# Antibody contacts on a helical face of a DUF3791 protein

This site asked a binder to cover an exposed patch of leucine, alanine and tyrosine while also satisfying the acids and lysines around it. Burying nonpolar surface generally favors binding, but taking water away from a charge is costly unless a partner replaces it. The target was a bacterial DUF3791 domain-containing protein, and the binder was an antibody Fv. All structures and outcomes here came from computational prediction, and no binding was measured.

Target sequence: MAEEMISKERIDYTIDLLITMAVEEIAEDTGKSPKEILPEFYSSKTGKALYDEQTRLWCNGPSYIAELYMDELSKRKI

Starting design: VH: QVQLVESGGGLVQPGRSLRLSCAASGFTFSSYSMHWVRQVPGKGLEWVSGINPDGSSTVYADFVKGRFTIARDNAKNSLFLQMNSLRAEDTALYYCAKGRRPSRPLGGGLDVWGQGTTVTVSS VL: AIQMTQSPSSLSASVGDRVTITCRTSQTTAFFLNWYQQKPGKAPKLLIYDADYLQSGVPSRFSGSGYGTDFTLTISSLQPEDFATYFCQQDLNPPWAFGQGTKVEIK

Backbone model:
């Protein structure tokens, strides 16, 4: 019970840290501010999949997440 | 034009080894993951192995791990599959396939395939 | 390993029919689900990647949908050249896996 709850909290913390780091990499690559990127990232297919703990995408590094998102963007018209 | 050409298939006895090659042209080979996929005639597709763009990461299907080794030579635009301890159930058409994504992740679909090379393992 | 189950295993259809093929995965693959077409004696051809994106050069009558464990390939108006076997494939969690295939035949 307590150990399981701590594990979930650590996963959620890891995801939040990954988003921060990935968004910073995306900002450097695109020239946009993290402020502009963050809401778009949360609503993206990449963001949705990252928050789905069962995908285990949170086991990957921030560069992997950033590259996945940039690939998704390359297919959008907006 | 993007092209993948497999070679090195043939008839071999059980327990023997075979090395498959795949020559790539028409794209920046070193930017893409590469894969081997096999198919018994009239049956489904079976993913065998994949390797990331710089060759630093490899993954294998459970049934071939330990017997097969995937490798790439980016200077020669070539992919390889070293197949050791071959068994009758390894008999199949072996395809070389290119990952769609020009990045480190191995996923994202296989957008270019070769014609395949046939491996027959029989006494 | 993620189990991939396609339904139906085969179907008969006429030119002009709407065809729907489903793929179900034993655990979530998120959007990491691709669809391939294979004709006899030919290599597979990528149709749909990342669940719902159409590969370049693929006719717009093909579409994909789904997220998680349930995915669908739709052919809106079947053409003579669409009689083939179709495979789904997940590439989220190694080992990567293909569905068993769905054969679409002329009625």
């Amino acid at each position: 019970m307590a150990e399981e709850m701590i594990s979930k909290e650590r996963i959620d913390y890891t995801i939040d840290l990954l988003i921060t780091m990935a968004v910073e990499e995306i900002a450097e690559d695109t020239g946009k501010s993290p402020k502009e990127i963050l809401p778009e990232f949360y609503s993206s297919k990449t963001g949705k999949a990252l928050y789905d703990e069962q995908t285990r995408l949170w086991c990957n590094g921030p560069s992997y997440i950033a590259e996945l998102y940039m690939d998704e963007l390359s297919k959008r018209k907006i | 034009q993007v092209q993948l050409v497999e070679s090195g298939g043939g008839l071999v006895q059980p327990g023997r080894s075979l090395r498959l090659s795949c020559a790539a042209s028409g794209f920046t080979f070193s930017s893409y993951s590469m894969h081997w996929v096999r198919q018994v005639p009239g049956k489904g597709l079976e993913w065998v192995s994949g390797i990331n763009p710089d060759g630093s990461s490899t993954v294998y299907a459970d049934f071939v791990k330990g017997r097969f080794t995937i490798a790439r030579d980016n200077a020669k635009n070539s992919l390889f599959l070293q197949m050791n301890s071959l068994r009758a159930e390894d008999t199949a058409l072996y395809y070389c396939a290119k990952g769609r994504r020009p990045s480190r992740p191995l996923g994202g679909g296989l957008d270019v395939w070769g014609q395949g090379t046939t491996v027959t393992v029989s006494s | 390993a993620i189990q991939m189950t396609q339904s139906p295993s085969s179907l008969s259809a006429s030119v002009g029919d709407r065809v729907t093929i489903t793929c179900r995965t034993s655990q979530t693959t998120a959007f990491f689900l691709n669809w391939y077409q294979q004709k006899p004696g030919k290599a597979p051809k990528l149709l749909i990647y990342d669940a719902d994106y159409l590969q370049s050069g693929v006719p717009s009558r093909f579409s994909g949908s789904g997220y998680g464990t349930d995915f669908t390939l739709t052919i809106s108006s079947l053409q003579p050249e669409d009689f083939a076997t179709y495979f789904c494939q997940q590439d989220l969690n190694p080992p990567w896996a293909f569905g068993q295939g769905t054969k679409v035949e002329i009625k």

Antibody residues are marked HC (heavy chain) or LC (light chain) and numbered sequentially along each chain. Residues without a chain label belong to the target. Each trial mutated the working design, meaning the best one up to that point.

## The light chain against Lys45 and Lys75

Trial 1 combined LC Phe31→Trp and LC Tyr49→Asn. The phenylalanine had rested against Lys45, Ala49 and Leu68, and the tyrosine against Lys75. Computed binding went up, and both mutations entered the working design. The tryptophan kept the old contacts and added Thr46, while the asparagine only grazed Lys75. The larger ring may have covered the helix better, though neither mutation was tested alone.

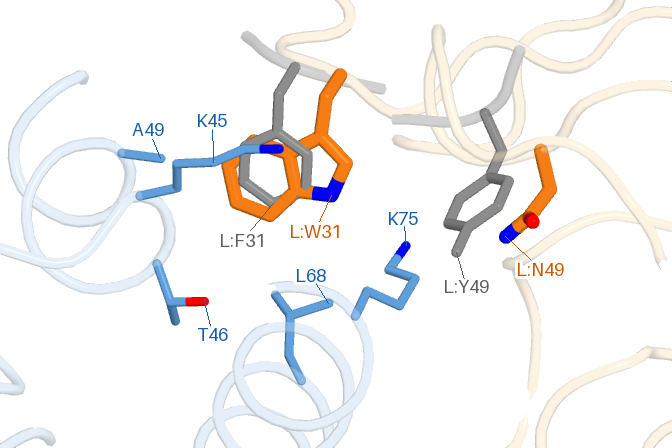
LC Phe31→Trp and LC Tyr49→Asn near Lys45, Thr46, Ala49, Leu68 and Lys75, with old side chains gray, new ones orange and target residues blue. Here and below, any dashes link polar atoms that lie close in one sampled model; some don't hold up in repeat predictions, and the text doesn't count them.

Trial 2 made HC Arg104→Asn, HC Leu106→Lys, LC Thr28→Val and LC Tyr53→Pro. The arginine had lain against Tyr64, which the leucine brushed; the threonine had touched Gln54 and Thr55, and the tyrosine Lys75. Computed binding fell sharply. The antibody could not be placed reliably, so no contacts explained the loss.

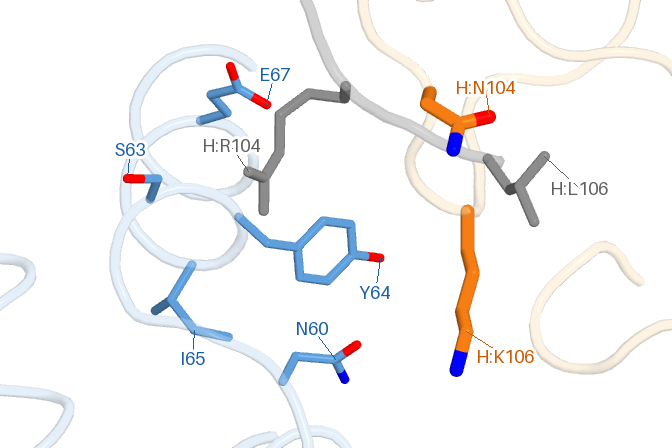
HC Arg104→Asn and HC Leu106→Lys beside Ser63, Tyr64 and Glu67.

Trial 3 paired LC Trp31→Gly with LC Tyr53→Arg, replacing the rings on the Lys45 patch and on Lys75. This was predicted to destabilize the complex greatly, and no dependable pose emerged. Glycine offers no side chain for packing, and arginine may have repelled Lys75.

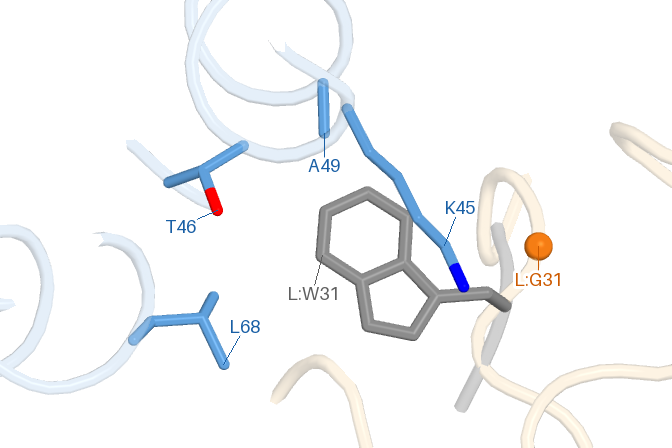
LC Trp31→Gly with Lys45, Thr46, Ala49 and Leu68.

## CDR-H3 and the helix from Ser63 to Lys75

Trial 4 introduced HC Pro105→Tyr and LC Asp50→His. The proline had touched Tyr64, and the aspartate had formed a salt bridge with Lys75 while lying close to the like-charged Asp71. Computed binding rose substantially, and both mutations were kept.

HC Tyr105 spread over Ser63, Tyr64 and Glu67 and hydrogen-bonded to the Tyr64 backbone, while LC His50 hydrogen-bonded to Lys75. HC Arg101 gained a salt bridge to Glu67 and packing against Asp71, and HC Arg104 a backbone hydrogen bond with Glu67, although LC Trp31 lost Thr46 and Ala49. Broader packing and relief of repulsion between acids may both have contributed.

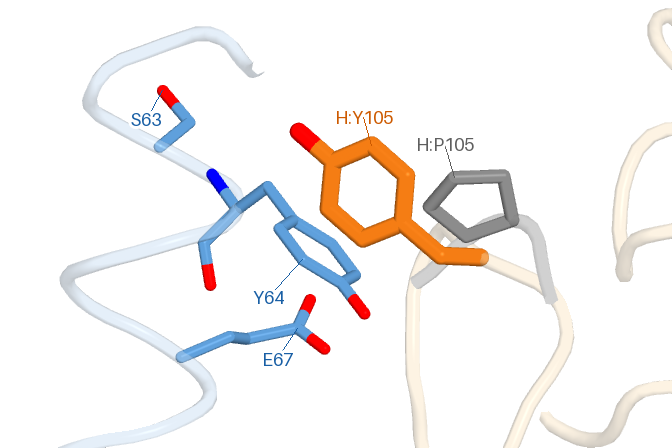
HC Pro105→Tyr with Ser63, Tyr64 and Glu67.

Trial 5 tested HC Arg100→His and LC Ala30→Trp. The arginine had paired with Asp71, close to the positive Lys75, and the alanine had skimmed Thr55. Computed binding dropped steeply, leaving the pose uncertain. A mostly neutral histidine probably could not replace the salt bridge, and tryptophan may have crowded its loop.

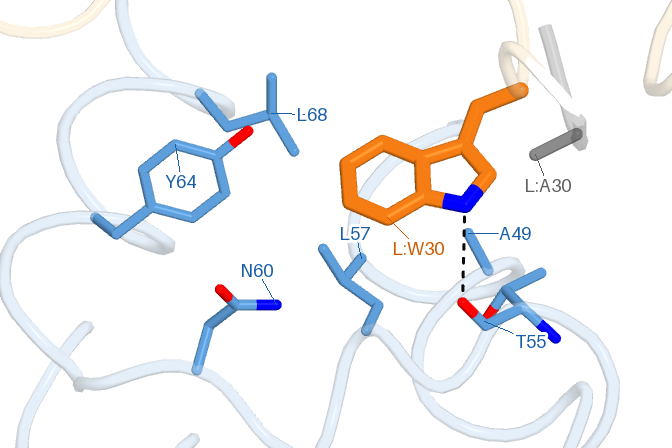
LC Ala30→Trp with Ala49, Thr55, Leu57 and Tyr64.

Trial 6 made HC Arg104→Leu, HC Tyr105→Gln, LC Thr28→Ile and LC Phe32→Leu. In that order, the old residues had engaged Glu67, the Tyr64 patch, Gln54 and Thr55, and Leu57 and Leu68. The set was predicted to destabilize the complex. The isoleucine preserved its position's contacts, but HC Leu104 had no steady partner, HC Gln105 kept only Tyr64 and LC Leu32 only Leu68. LC Asp52 also lost its salt bridge to Lys45, and LC Leu92 left Thr55. HC Leu106 settled onto Tyr64, Glu67 and Leu68, perhaps partly compensating for the missing rings.

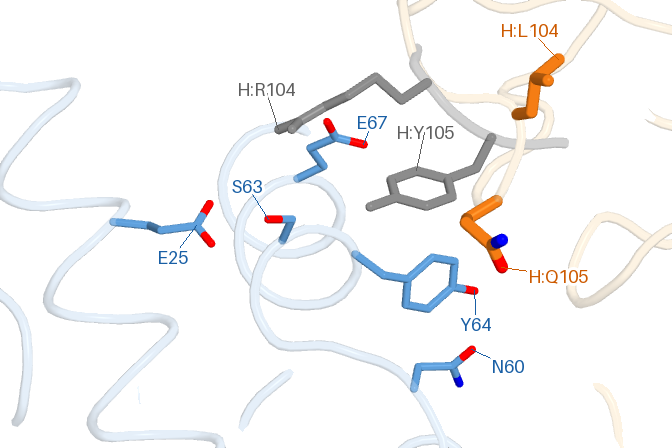
HC Tyr105→Gln and HC Arg104→Leu near Ser63, Tyr64 and Glu67.

Trial 7 combined HC Tyr105→Thr, on the Tyr64 patch, with the reversion LC Asn49→Tyr, where the asparagine by then hydrogen-bonded to Lys75. Computed binding went far down. Threonine reached only Tyr64, the restored tyrosine lay against Lys75, and LC Trp31 regained Ala49. Lost hydrogen bonds and poorer coverage of the helix were plausible causes.

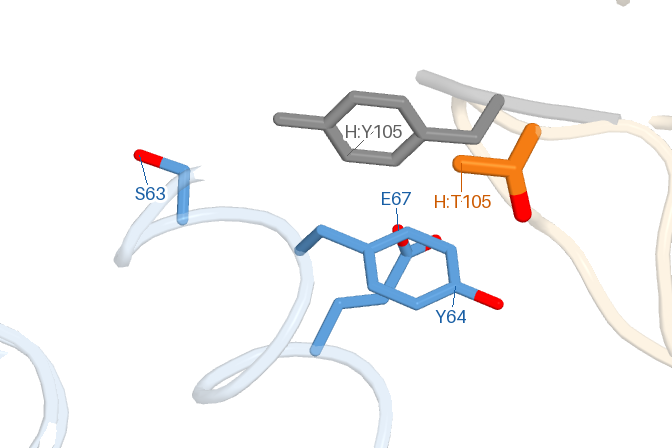
HC Tyr105→Thr beside Ser63, Tyr64 and Glu67.

Trial 8 brought HC Arg101→Tyr, HC Arg104→Lys, LC Ala30→Gly and LC Asp52→Glu. Both arginines had formed salt bridges with Glu67, the first also with Asp71; the alanine had grazed Thr55, and the aspartate had paired with Lys45. Strong destabilization was predicted, with no trustworthy pose. Removing the positive charge between Glu67 and Asp71 was one possible reason.

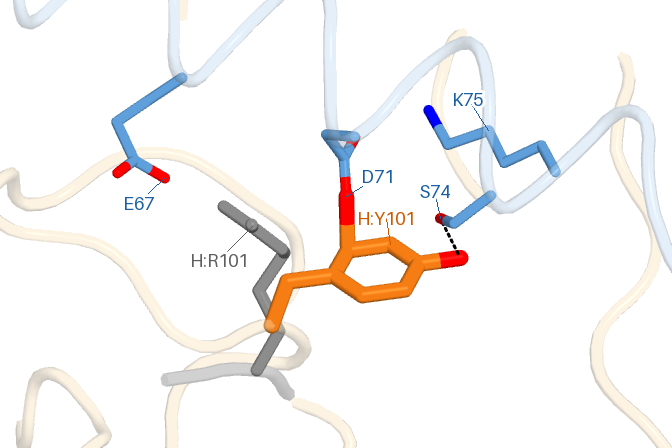
HC Arg101→Tyr with Glu67, Asp71, Ser74 and Lys75.

## The nonpolar patch and its charged rim

Trial 9 made HC Arg100→Met, LC Tyr53→Trp, LC Leu92→Trp and LC Asn93→Gln. The arginine had paired with Asp71, the tyrosine had met Lys75, the leucine had covered Thr55 and Leu57, and the asparagine had brushed Thr55. Computed binding fell heavily, and the arrangement was unresolved. Either lost charge or added bulk could have been responsible.

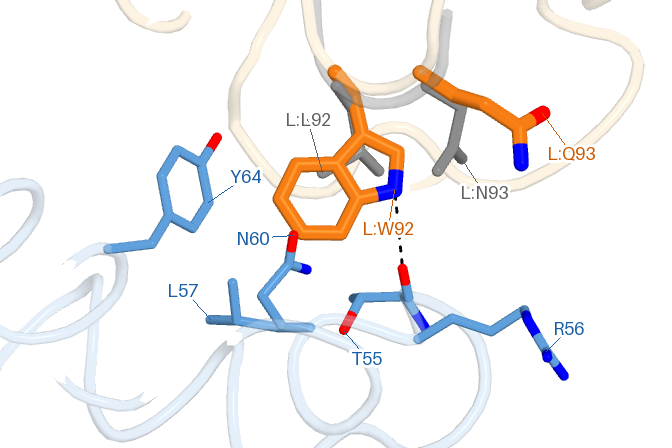
LC Leu92→Trp and LC Asn93→Gln near Thr55, Arg56 and Leu57.

In trial 10, HC Arg104→Tyr and LC Trp31→Gln replaced a charged partner of Glu67 and the ring lying on Lys45. The pair was predicted to destabilize the complex severely. No reliable pose remained, but glutamine was probably a poor substitute for a broad ring against lysine's hydrocarbon stem.

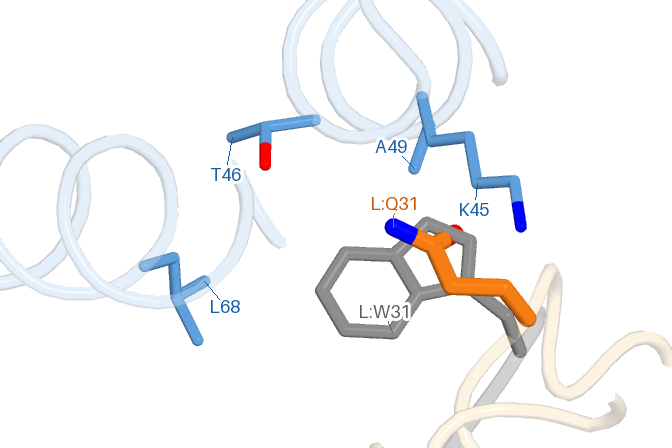
LC Trp31→Gln with Lys45, Thr46, Ala49 and Leu68.

Trial 11 combined HC Arg101→Lys, HC Tyr105→Leu, LC Phe32→Tyr and LC Leu92→Tyr. The HC residues had engaged Glu67, Asp71 and the Tyr64 patch, and the LC residues Thr55, Leu57 and Leu68. Computed binding declined greatly, without a credible placement. Among other possibilities, the new hydroxyls may have suited the target's leucines poorly.

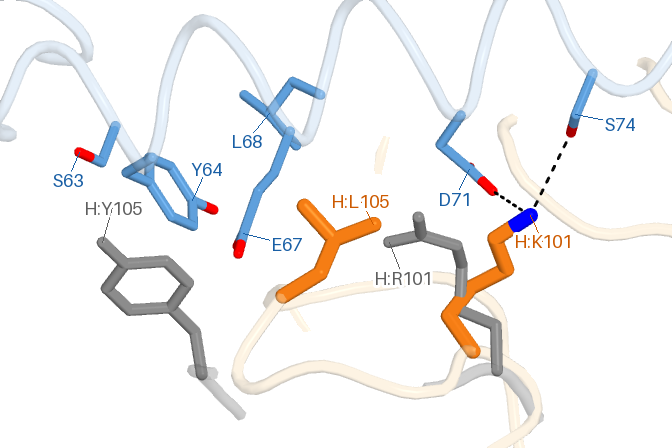
HC Tyr105→Leu and HC Arg101→Lys beside Tyr64, Glu67 and Asp71.

Trial 12 made LC Phe32→His and LC Leu92→Met, changing the same LC contacts with Thr55, Leu57 and Leu68. Computed binding went down sharply, and the pose was doubtful. A polar ring and a more flexible side chain may have fitted this largely nonpolar surface less well.

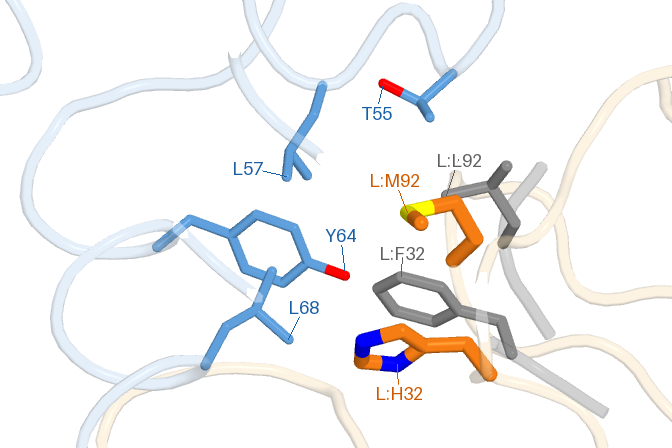
LC Leu92→Met and LC Phe32→His with Thr55, Leu57, Tyr64 and Leu68.

Trial 13 paired LC Asp52→Tyr, at the Lys45 salt bridge, with LC Leu92→Arg, over Thr55 and Leu57. A large destabilization was predicted, with no clear binding geometry. The likely costs were removing a charge partner from Lys45 and placing a charge against Leu57.

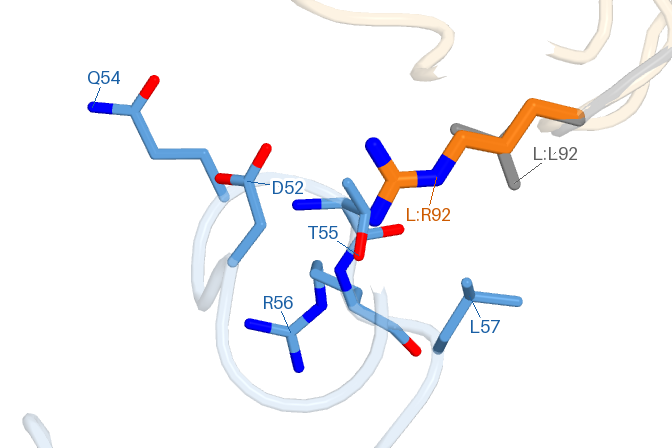
LC Leu92→Arg, overlaid on the earlier design's pose, near Gln54, Thr55 and Leu57.

## Around Glu67 and the edges of the interface

Trial 14 made HC Arg101→Lys, HC Ser103→Ala, HC Tyr105→Gly and LC Trp31→Ser. The HC residues had all contacted Glu67, through a salt bridge, a hydrogen bond and packing respectively, and the tryptophan had covered Lys45. Computed binding plunged, and no pose was convincing. Removing both rings and a hydrogen-bonding group probably stripped away too much of the interface.

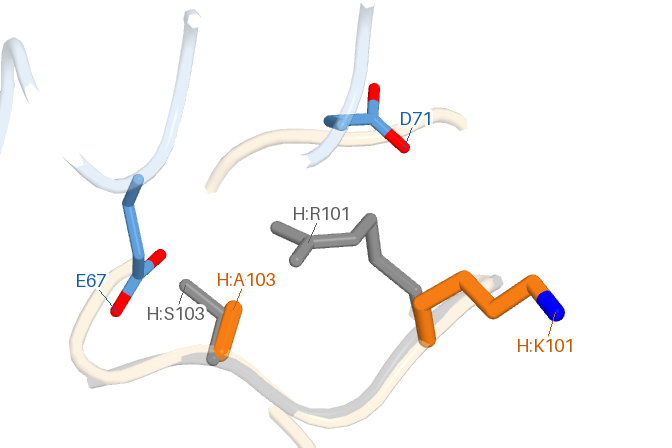
HC Arg101→Lys and HC Ser103→Ala, overlaid on the earlier design's pose, with Glu67 and Asp71.

Trial 15 introduced HC Pro53→Ala, HC Gly99→Ile, HC Tyr105→Ser and HC Leu106→Gly. Only the tyrosine, on the Tyr64 patch, had made steady contact. The set was predicted to destabilize the complex strongly. Serine touched only Tyr64, and HC Arg101 lost its Glu67 salt bridge, though LC Trp31 regained Ala49. A small side chain again seemed unable to span the patch, but altered loop shape could also have mattered.

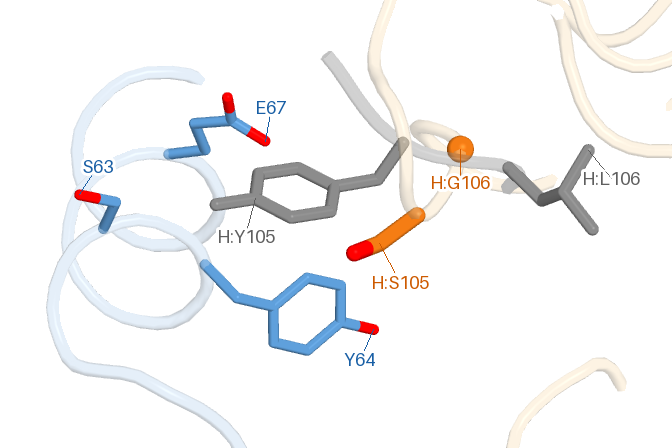
HC Tyr105→Ser and HC Leu106→Gly near Ser63, Tyr64 and Glu67.

Trial 16 tested HC Ser103→Tyr, LC Phe32→Trp, LC Tyr53→Pro and LC Asn93→Tyr. The old residues had met, respectively, Glu67, Leu57 and Leu68, Lys75, and, faintly, Thr55. Computed binding fell by a wide margin.

New contacts did form: LC Trp32 added Ala49, LC Tyr93 hydrogen-bonded to Asn60 and the backbone from Thr55 to Leu57, and HC Arg101 reached Ser74. However, Glu67 lost its hydrogen bond from HC position 103 and its salt bridge with HC Arg101, HC Tyr105 stopped packing against Tyr64, and LC Pro53 left Lys75. The gains apparently could not repay those losses.

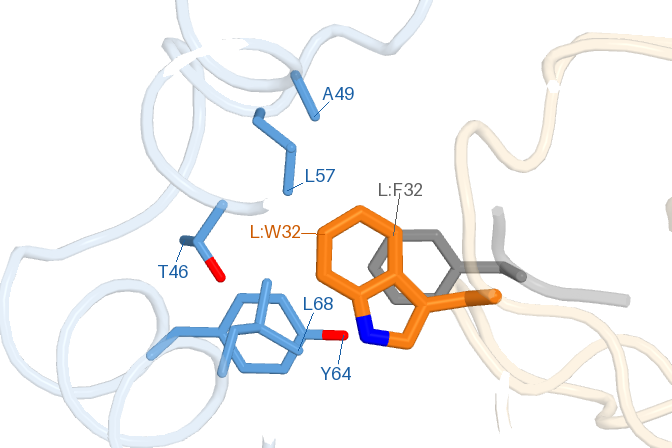
LC Phe32→Trp with Ala49, Leu57, Tyr64 and Leu68.

Trial 17 combined LC Ala30→Glu, at a glancing contact with Thr55, and the reversion LC Trp31→Phe, against Lys45. Computed binding dropped greatly, with no settled pose. Phenylalanine had packed there in the starting design, which cast suspicion on the new acid, though the effects were not separated.

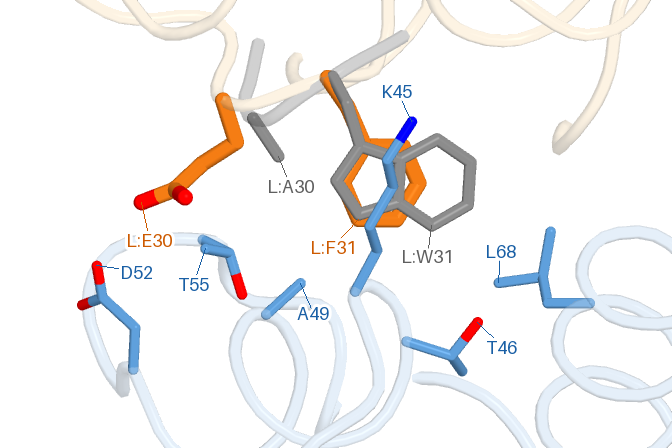
LC Trp31→Phe and LC Ala30→Glu near the target's Lys45, Ala49, Asp52 and Thr55.

Trial 18 made HC Ser33→Asp, HC Arg104→Lys, HC Leu106→Val and LC Asn93→Thr. The arginine had held Glu67 by a salt bridge and a backbone hydrogen bond, the asparagine had grazed Thr55, and the others had no lasting contact. The set was predicted to stabilize the complex and was kept. Lysine retained only the backbone bond, and the other new residues had no steady partners. HC Arg101 gained packing against Glu67, and LC Trp31 against Ala49. The mutated residues' contacts did not explain the gain, which may have been indirect.

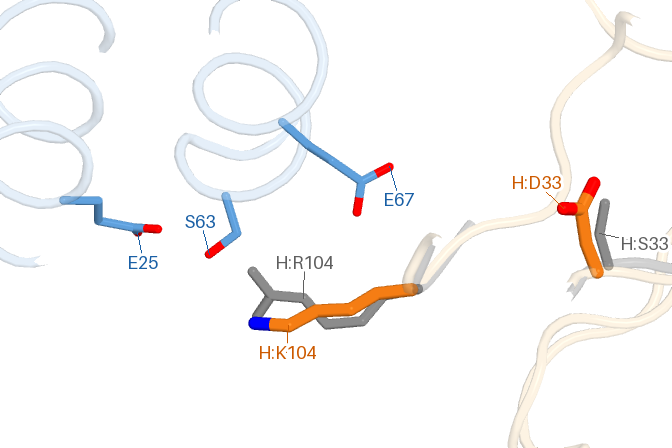
HC Arg104→Lys and HC Ser33→Asp with Glu25, Ser63 and Glu67.

## The whole interface

The design from trial 18 was the best overall, with computed binding far above the start. It carried LC Phe31→Trp and LC Tyr49→Asn from trial 1, HC Pro105→Tyr and LC Asp50→His from trial 4, and all the mutations of trial 18.

Final design: VH: QVQLVESGGGLVQPGRSLRLSCAASGFTFSSYDMHWVRQVPGKGLEWVSGINPDGSSTVYADFVKGRFTIARDNAKNSLFLQMNSLRAEDTALYYCAKGRRPSKYVGGGLDVWGQGTTVTVSS VL: AIQMTQSPSSLSASVGDRVTITCRTSQTTAWFLNWYQQKPGKAPKLLINHADYLQSGVPSRFSGSGYGTDFTLTISSLQPEDFATYFCQQDLTPPWAFGQGTKVEIK

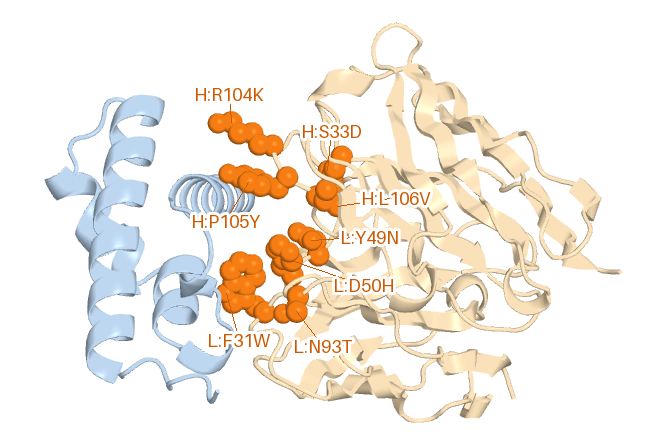
The final complex, with the target pale blue, the antibody pale orange and side chains that differ from the start as orange spheres.

The predictions favored aromatic and nonpolar coverage: HC Tyr105 across Ser63, Tyr64 and Glu67, LC Trp31 on Lys45 and Ala49, LC Phe32 on Leu57 and Leu68, LC Tyr53 on Lys75 and Ile78, and LC Leu92 by Thr55. Around these, they favored matched polar partners: HC Arg100, HC Arg101 and HC Ser103 facing the acidic Glu67 and Asp71, LC Asp52 opposite Lys45, and LC Asn49 and LC His50 hydrogen-bonding to Lys75. HC position 104 accommodated arginine or lysine.

They disfavored sets that shrank those rings, removed the arginines at Asp71, put polar groups against Leu57, or traded the bonds to Glu67 for contacts elsewhere. Because every trial changed several residues, these preferences were inferred from combinations and were not established for any single position.